Side-chain replacements in an antibody Fv against a Clostridium protein

The target is a cobalamin adenosyltransferase-like domain-containing protein from Clostridium.

Target sequence: MKKNIDLISYPFLNEDFGPVDHEVLTDYLSSILGRIYSLNTPLKEETFWLMDKVLHLNGSIRGKLAIFDSDIKYGLNLISKLKSYNKDRISGFVYPIGHPIACEYHVARGIAKRVCRNLYLLKKSGTKVPEILLDFSNLITNLLFLFSLEVNRLNNIQEKIFISKSY

Starting Fv, numbered sequentially along each chain: VH: QVQLVQSGAEVKKPGASVKVSCKASGYTFTNYYMNWVRQAPRQGLEWMGMIVHDSGYTRYAQKFKDRVTMTRDTSTSTVYMELSSLRSEDTAVYYCARTLGQGLIYDGLGYWGQGTLVTVSS VL: DIVMTQTPLSLSVTPGQPASISCRSSESLLLEDGTSLLYWYLHKPGQPPQLLIYLASNRASGVPDRFSGSGSGTDFTLKISRVEAEDVGVYYCMQDKGPPRTFGGGTKVEIK

Structure prediction before any mutation:
């Protein structure tokens, strides 16, 4: 007797640790970015670009490599300009607070860190992970931090510095 | 064709406010950023700030941030710049200027309004 | 703020002769791809400013090929290969690397 098709998992979801873990995390990250885009962020073009590239990153382990040098250059140019815009706000760790959209970028950054970590774990486990994907995943984490700073800056919200008692 | 049409010349007394309009046509208003630039007599161009059309977020030059307010009305494709607490040194021609492209990267002031003279005198 | 310094302050040029205008920034305008966020404008009497050159070296649509921009990083040049009567006005450079956007002091070009 056939099980109802809506009760059957996608074939990839029951795999052991591997490319599926990358795919689940990047799907989640793309969904968070889609939410931020739909909240009408002042960084709408940049957020859509990143969401699109995360969807291409999703397929780049199991499928053909779809992150290119031009994507890295575009992301680095965004980072450079946003660092210049926010140079008086980059002095240490900050509390992840402020405008609700800035907080969403902080949440997205948390997921992006998991994506980056998972790519390194895949590489250690023997999966082929092209270096450009590691570079891009690190770029994503830095870019999302700067997006959060820019949203707060545009809303005249000061950053609050966090000073760790552990270090 | 891209057109930016500004409101007419104004004469104001010190301490008053002025609100200049910039009506846009010939493109999709919400996809671009509008900037304001002024030029005082015998002086150069000075950037005042910008408004993100779609979201309405603003970014002001530090010199003006306590006195300037930029707004938009998407239904009429119009942006506004209001400058308060006017001084004689605010006498200038005020321009609206649209960006060449969308987003942060490779952005210049590609299209300009005709300018609005604001004269501040007692 | 990034300071933009233009030289000379004015030029008087015989029609048909070349003109050259220098712009220097207090900070590098480079992006990672080697692009410089530098723009040139012409402000003719009675008209709004007009974009001539974007990203240091690219002519804007409709700008004659006698205008050219060069330079990178902190030092930039606008050249007019043959000055015509319609080129009279004040030329400005602008940077878009750091907030706020800032302009040079201007270079007035006149016909002798």
């Amino acid at each position: 007797m056939k099980k109802n098709i809506d009760l059957i998992s996608y074939p990839f979801l029951n795999e052991d640790f591997g490319p599926v873990d990358h795919e689940v995390l990047t799907d989640y990250l793309s969904s968070i970015l889609g939410r931020i885009y739909s909240l009408n962020t002042p960084l709408k073009e940049e957020t859509f670009w990143l969401m699109d590239k995360v969807l291409h990153l999703n397929g780049s382990i199991r499928g053909k490599l779809a992150i290119f040098d031009s994507d890295i250059k575009y992301g680095l140019n965004l980072i450079s300009k946003l660092k210049s815009y926010n140079k008086d706000r980059i002095s240490g760790f900050v509390y992840p607070i402020g405008h609700p959209i800035a907080c969403e970028y902080h949440v997205a950054r948390g997921i992006a860190k998991r994506v980056c970590r998972n790519l390194y774990l895949l590489k250690k486990s023997g999966t082929k992970v092209p270096e450009i994907l590691l570079d891009f995943s690190n770029l994503i984490t830095n870019l999302l931090f700067l997006f959060s700073l820019e949203v707060n800056r545009l809303n005249n919200i000061q950053e609050k510095i966090f000073i760790s008692k552990s270090y | 064709q891209v057109q930016l049409v500004q409101s007419g010349a104004e004469v104001k007394k010190p301490g008053a406010s002025v609100k200049v309009s910039c009506k846009a046509s010939g493109y999709t208003f919400t996809n671009y950023y509008m900037n304001w630039v002024r030029q005082a007599p015998r002086q150069g161009l000075e950037w005042m700030g910008m408004i993100v059309h779609d979201s309405g977020y603003t970014r002001y030059a530090q010199k003006f941030k306590d006195r300037v307010t930029m707004t938009r009305d998407t239904s009429t494709s119009t942006v506004y710049m209001e400058l308060s607490s006017l001084r004689s040194e605010d006498t200038a021609v005020y321009y609206c200027a649209r960006t060449l492209g969308q987003g942060l990267i490779y952005d210049g002031l590609g299209y300009w309004g005709q300018g609005t003279l604001v004269t501040v005198s007692s | 703020d990034i300071v933009m310094t233009q030289t000379p302050l004015s030029l008087s040029v015989t029609p048909g002769q070349p003109a050259s205008i220098s712009c220097r920034s207090s900070e590098s305008l480079l992006l990672e791809d080697g692009t410089s966020l530098l723009y040139w404008y012409l402000h003719k009497p009675g008209q709004p400013p007009q974009l001539l050159i974007y990203l240091a070296s690219n002519r804007a649509s409709g700008v004659p090929d006698r205008f050219s921009g060069s330079g990178s990083g902190t030092d930039f040049t606008l050249k007019i290969s043959r000055v015509e009567a319609e080129d009279v006005g004040v030329y400005y450079c602008m940077q878009d690397k750091g907030p706020p956007r800032t302009f040079g002091g201007g270079t007035k070009v006149e016909i002798k």

Every structure and binding effect described here is computed rather than measured.

The first variant changes heavy-chain tyrosine 57 to leucine and heavy-chain isoleucine 105 to aspartate. Tyr57 rests against target Pro42 and Asn155 and hydrogen-bonds to His99, while Ile105 lies against target Tyr74, Asn77 and Leu78. Predicted binding is reduced, so the starting design remains the reference, the best so far, on which each variant is built and judged. No reliable pose emerges. Burying a charge at 105 may be costly, but the replacements cannot be separated.

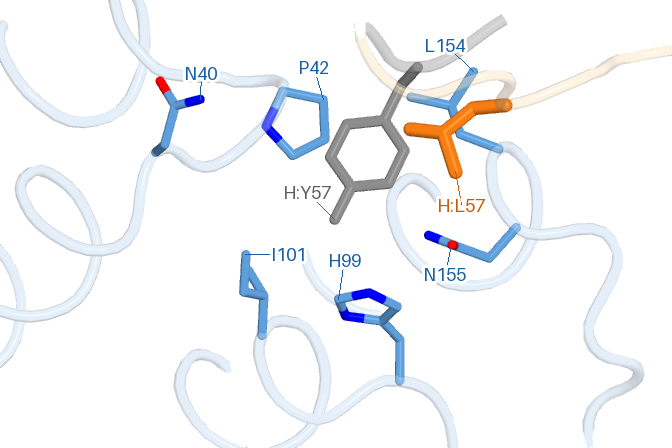
Heavy-chain tyrosine 57 (gray) to leucine (orange), with target Pro42, His99 and Asn155 in blue. The close-ups each come from a single predicted structure, whose polar contacts are dashed; the discussion ignores those that don't recur across predictions.

Heavy-chain leucine 104 to isoleucine alters a CDR-H3 residue that touches target Leu43, Glu46 and Leu82 and makes backbone hydrogen bonds to Glu46 and Lys81. This is expected to enhance affinity greatly, and the variant becomes the reference. Ile104 keeps those contacts and adds target Leu78, while heavy-chain Ile105 gains a backbone hydrogen bond to target Lys81. A nonpolar side chain branching nearer the backbone probably fits this leucine-rich patch better.

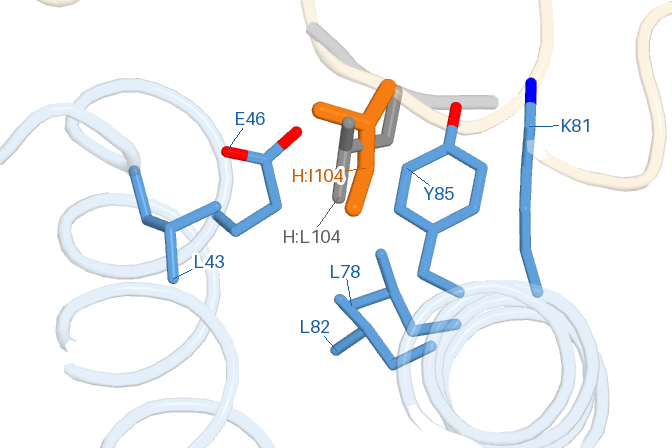
Heavy-chain leucine 104 to isoleucine, among target Leu43, Glu46, Leu78 and Leu82.

Heavy-chain glycine 103 to serine adds a side chain where the loop grazes target Glu45 and Glu46. Predicted binding is sharply reduced. The complex cannot be modelled with confidence; the loop may need glycine's small size or backbone freedom.

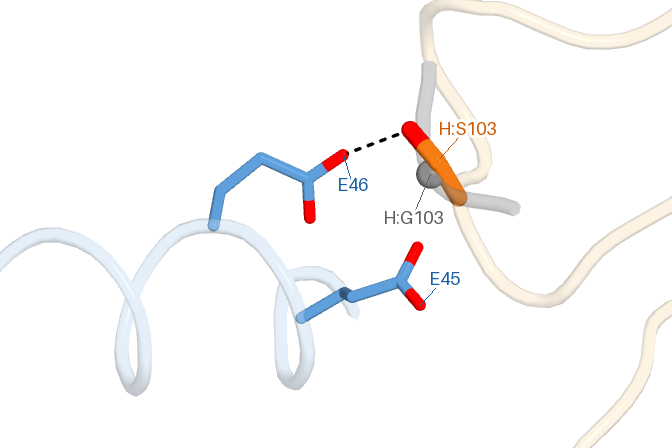
Heavy-chain glycine 103 to serine, beside target Glu45 and Glu46.

Heavy-chain glycine 103 to tyrosine comes with light-chain lysine 97 to asparagine. Lys97, in CDR-L3, touches target Ser84 and makes a backbone hydrogen bond to it. The pair is expected to reduce affinity greatly. There is no dependable pose, and given the serine result, losing the glycine could be enough.

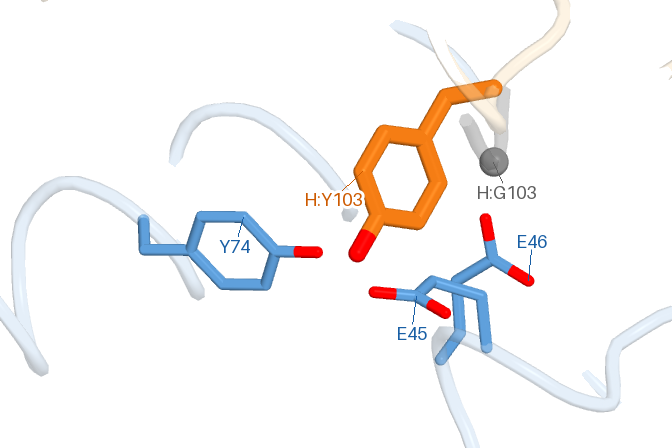
Heavy-chain glycine 103 to tyrosine, overlaid on the reference pose near target Glu45, Glu46 and Tyr74.

The next variant changes heavy-chain tyrosine 33 to leucine and heavy-chain serine 55 to asparagine. Tyr33 hydrogen-bonds to the backbone of target Pro42, and Ser55 brushes target Asn40 and Pro42. Predicted binding is much reduced, and the Fv's placement is uncertain. Leucine lacks the hydroxyl for that bond, though either replacement could be responsible.

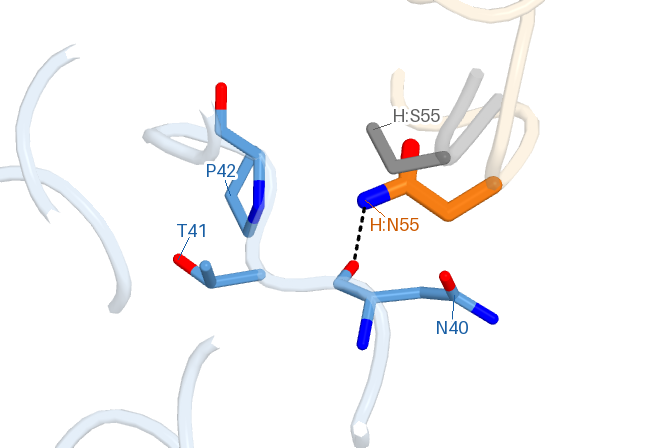
Heavy-chain serine 55 to asparagine, near target Asn40, Thr41 and Pro42.

Heavy-chain glycine 103 to arginine is paired with light-chain leucine 37 to tryptophan, where Leu37 leans on target Lys81. Expected affinity falls steeply, with no trustworthy pose. Arginine might seem to suit the target's nearby glutamates, but both replacements add bulk where there may be no room.

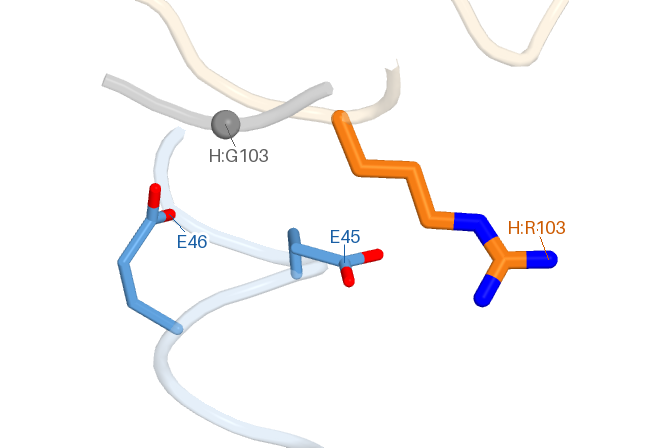
Heavy-chain glycine 103 to arginine, overlaid on the reference pose beside target Glu45 and Glu46.

Light-chain glycine 98 to tryptophan enlarges a CDR-L3 residue that only skims target Ser84 and Tyr85. Predicted binding is greatly reduced. No convincing arrangement is found, plausibly because the large ring cannot fit against the target helix.

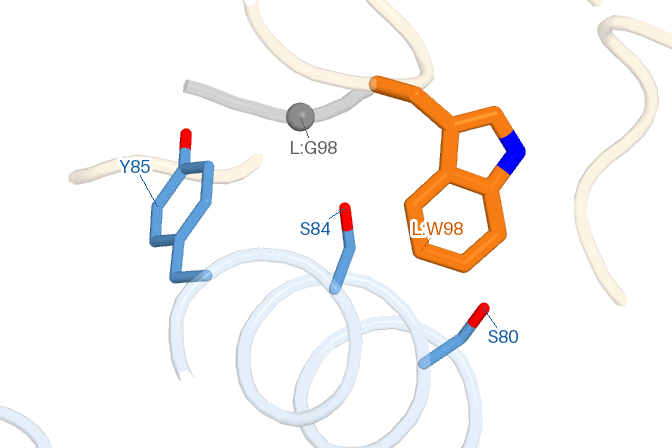
Light-chain glycine 98 to tryptophan, near target Ser80, Ser84 and Tyr85.

Heavy-chain aspartate 107 to serine replaces a salt-bridge partner of target Lys81. Predicted binding is essentially unchanged, and the reference stays. Ser107 hydrogen-bonds to the same lysine, which may compensate, while heavy-chain Tyr33 loses its bond to target Pro42.

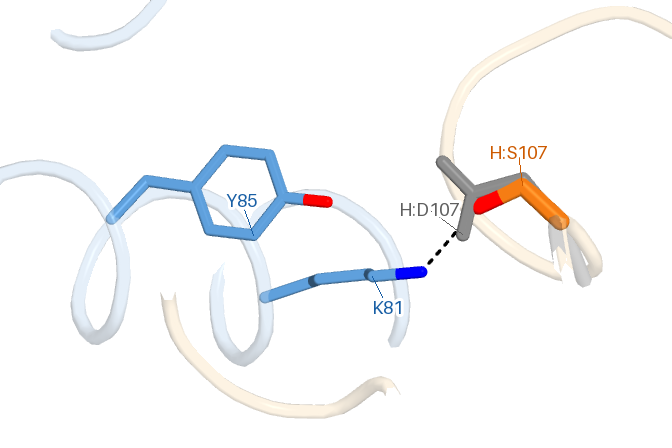
Heavy-chain aspartate 107 to serine, with target Lys81 and Tyr85.

Heavy-chain valine 52 to isoleucine accompanies heavy-chain isoleucine 105 to leucine. Val52 has no consistent target contact, whereas Ile105 sits against target Tyr74, Asn77 and Leu78. Predicted binding is improved, and both replacements enter the reference. Leu105 adds packing against target Lys81, Ile52 just reaches target Pro42 and Leu154, and heavy-chain Tyr57 also meets that leucine. Closer nonpolar packing at either site could account for the gain.

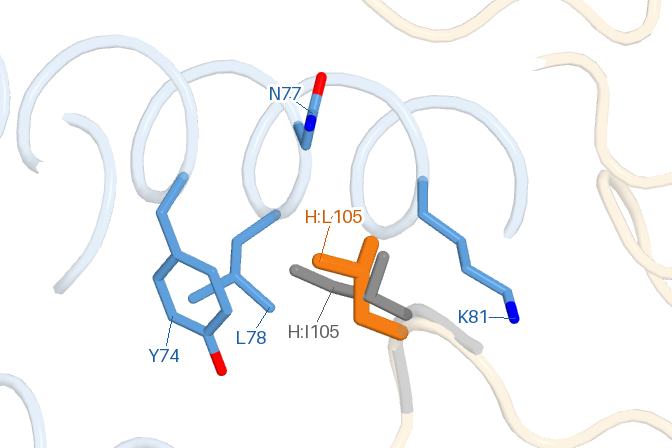
Heavy-chain isoleucine 105 to leucine, against target Tyr74, Asn77, Leu78 and Lys81.

Heavy-chain tyrosine 57 to asparagine removes a CDR-H2 ring that contacts target Pro42, His99, Leu154 and Asn155. Expected affinity is about the same, so tyrosine is retained. Asn57 still touches target Pro42 and Leu154 and hydrogen-bonds to Asn155 instead of His99, while heavy-chain Ser55 settles against the proline. One polar contact seems to substitute for another.

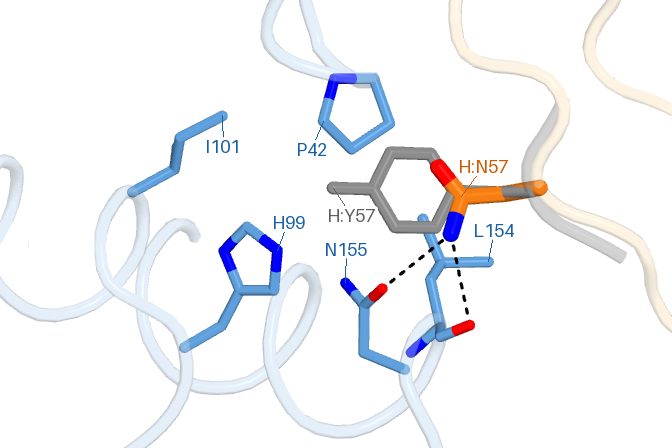
Heavy-chain tyrosine 57 to asparagine, with target Pro42, His99, Leu154 and Asn155.

Light-chain arginine 101 to phenylalanine changes a CDR-L3 residue with no persistent target contact. The replacement is expected to enhance affinity and joins the reference. Phe101 lightly touches target Tyr85, which gains a hydrogen bond to heavy-chain Asp107. However, heavy-chain Tyr57 and Ile104 lose target Leu154 and Leu43, respectively, and heavy-chain Leu105 loses its backbone bond to target Lys81. These mixed changes leave the reason unclear, though the ring may help organize neighboring side chains.

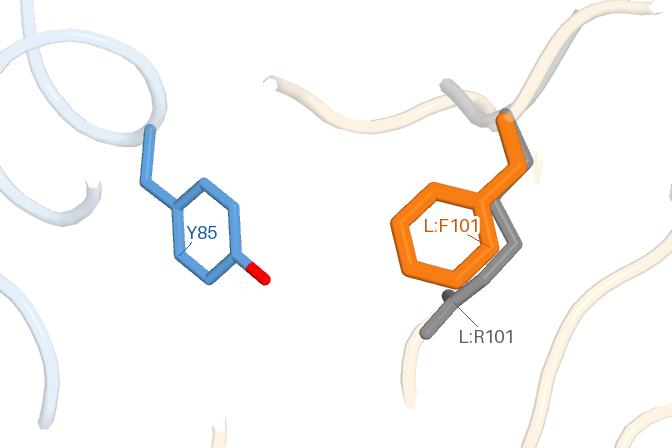
Light-chain arginine 101 to phenylalanine, beside target Tyr85.

Heavy-chain tyrosine 57 to proline and heavy-chain glycine 103 to arginine alter residues facing, respectively, the target's Pro42 region and its Glu45 and Glu46. Predicted binding is severely reduced, and no pose is well supported. The glycine's loss may again suffice, although proline could also distort CDR-H2.

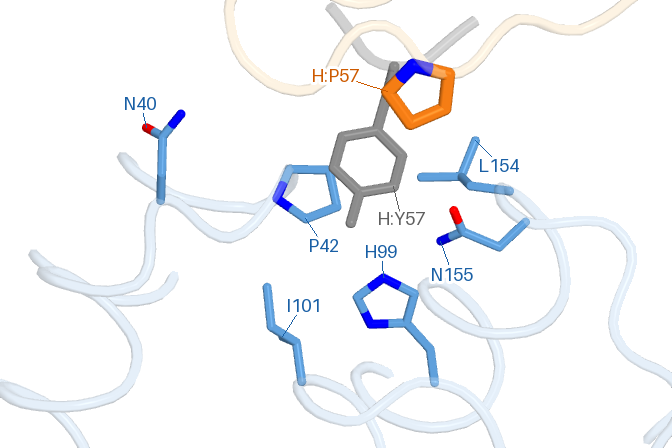
Heavy-chain tyrosine 57 to proline, near target Pro42, His99 and Asn155.

Heavy-chain leucine 105 to phenylalanine puts a ring where leucine meets target Tyr74, Asn77, Leu78 and Lys81. This is expected to reduce affinity greatly. Phe105 touches the same residues, so the contacts do not explain the loss; a rigid, flat ring may fit this surface poorly.

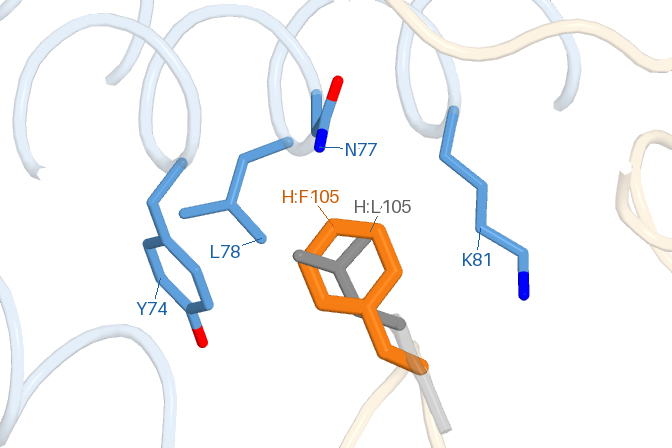
Heavy-chain leucine 105 to phenylalanine, against target Tyr74, Asn77, Leu78 and Lys81.

Heavy-chain isoleucine 104 to threonine is combined with light-chain lysine 97 to phenylalanine. Ile104 nestles against target Glu46, Leu78 and Leu82, and Lys97 against target Ser84. Predicted binding is reduced. Phe97 preserves the lysine's contacts, while Thr104 gains a hydrogen bond to target Glu46 and touches Tyr85 but leaves both leucines. Lost nonpolar packing is a likely cause, though neither replacement is tested alone.

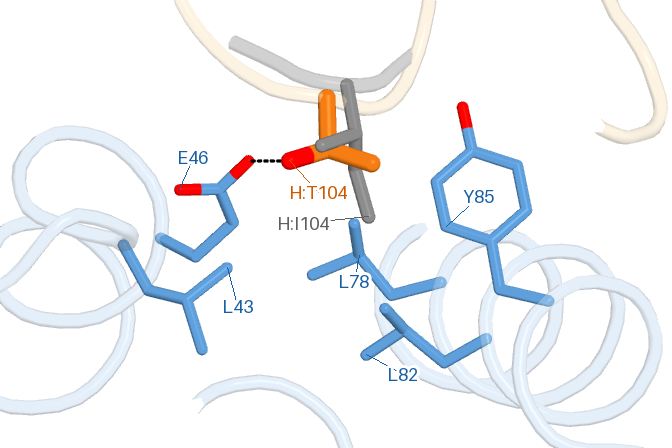
Heavy-chain isoleucine 104 to threonine, among target Glu46, Leu78, Leu82 and Tyr85.

Another variant changes heavy-chain isoleucine 104 to leucine, in that same patch, and light-chain aspartate 96 to glutamate. Asp96 forms a salt bridge with target Lys81. The pair is expected to reduce affinity. Glu96 keeps a backbone hydrogen bond but loses the bridge, and heavy-chain Asp107 loses its bond to target Tyr85. Leu104 retains isoleucine's contacts and adds that tyrosine, suggesting that isoleucine's earlier advantage lies in shape more than reach. Either replacement may contribute.

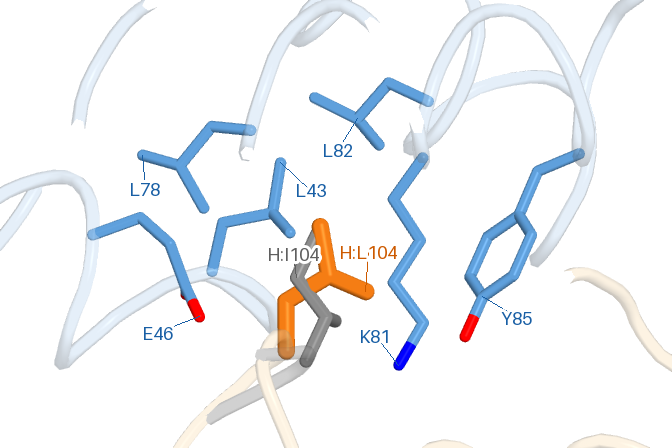
Heavy-chain isoleucine 104 to leucine, among target Glu46, Leu78, Lys81, Leu82 and Tyr85.

The best design carries heavy-chain Ile52, Ile104 and Leu105 with light-chain Phe101, and its predicted binding is greatly improved over the start.

Final sequence: VH: QVQLVQSGAEVKKPGASVKVSCKASGYTFTNYYMNWVRQAPRQGLEWMGMIIHDSGYTRYAQKFKDRVTMTRDTSTSTVYMELSSLRSEDTAVYYCARTLGQGILYDGLGYWGQGTLVTVSS VL: DIVMTQTPLSLSVTPGQPASISCRSSESLLLEDGTSLLYWYLHKPGQPPQLLIYLASNRASGVPDRFSGSGSGTDFTLKISRVEAEDVGVYYCMQDKGPPFTFGGGTKVEIK

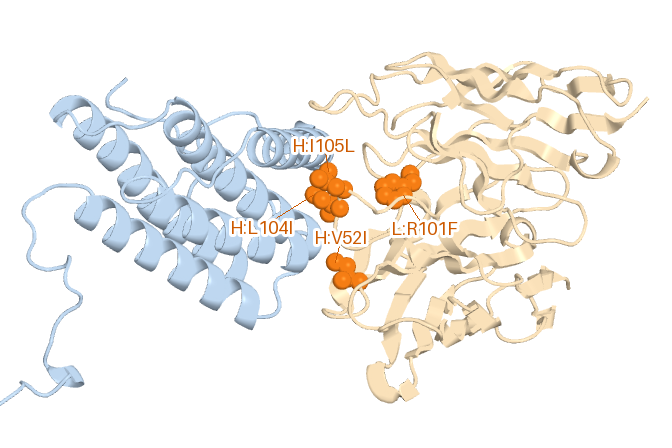
The final complex, with the target pale blue, the Fv pale orange and side chains that differ from the start as orange spheres.

The predictions favor a binder that lays branched aliphatic side chains against the target helix around Leu78 and Leu82: isoleucine at heavy-chain 104, and leucine at 105 together with isoleucine at 52. Target Lys81 pairs with light-chain Asp96 and heavy-chain Asp107, although serine serves about as well at 107. Light-chain residues 31 to 33 hold target Asn77, and phenylalanine is preferred over arginine at light-chain 101. Heavy-chain Asp54 and light-chain Glu27 supply acidic partners for target Lys44 and Lys87, while heavy-chain 57 accepts tyrosine or asparagine.

The predictions also favor keeping glycine at heavy-chain 103 and avoiding large rings at heavy-chain 105 and light-chain 98. Polar or charged side chains at heavy-chain 104 and 105, and a longer acid at light-chain 96, look unfavorable too, though that evidence comes only from paired replacements.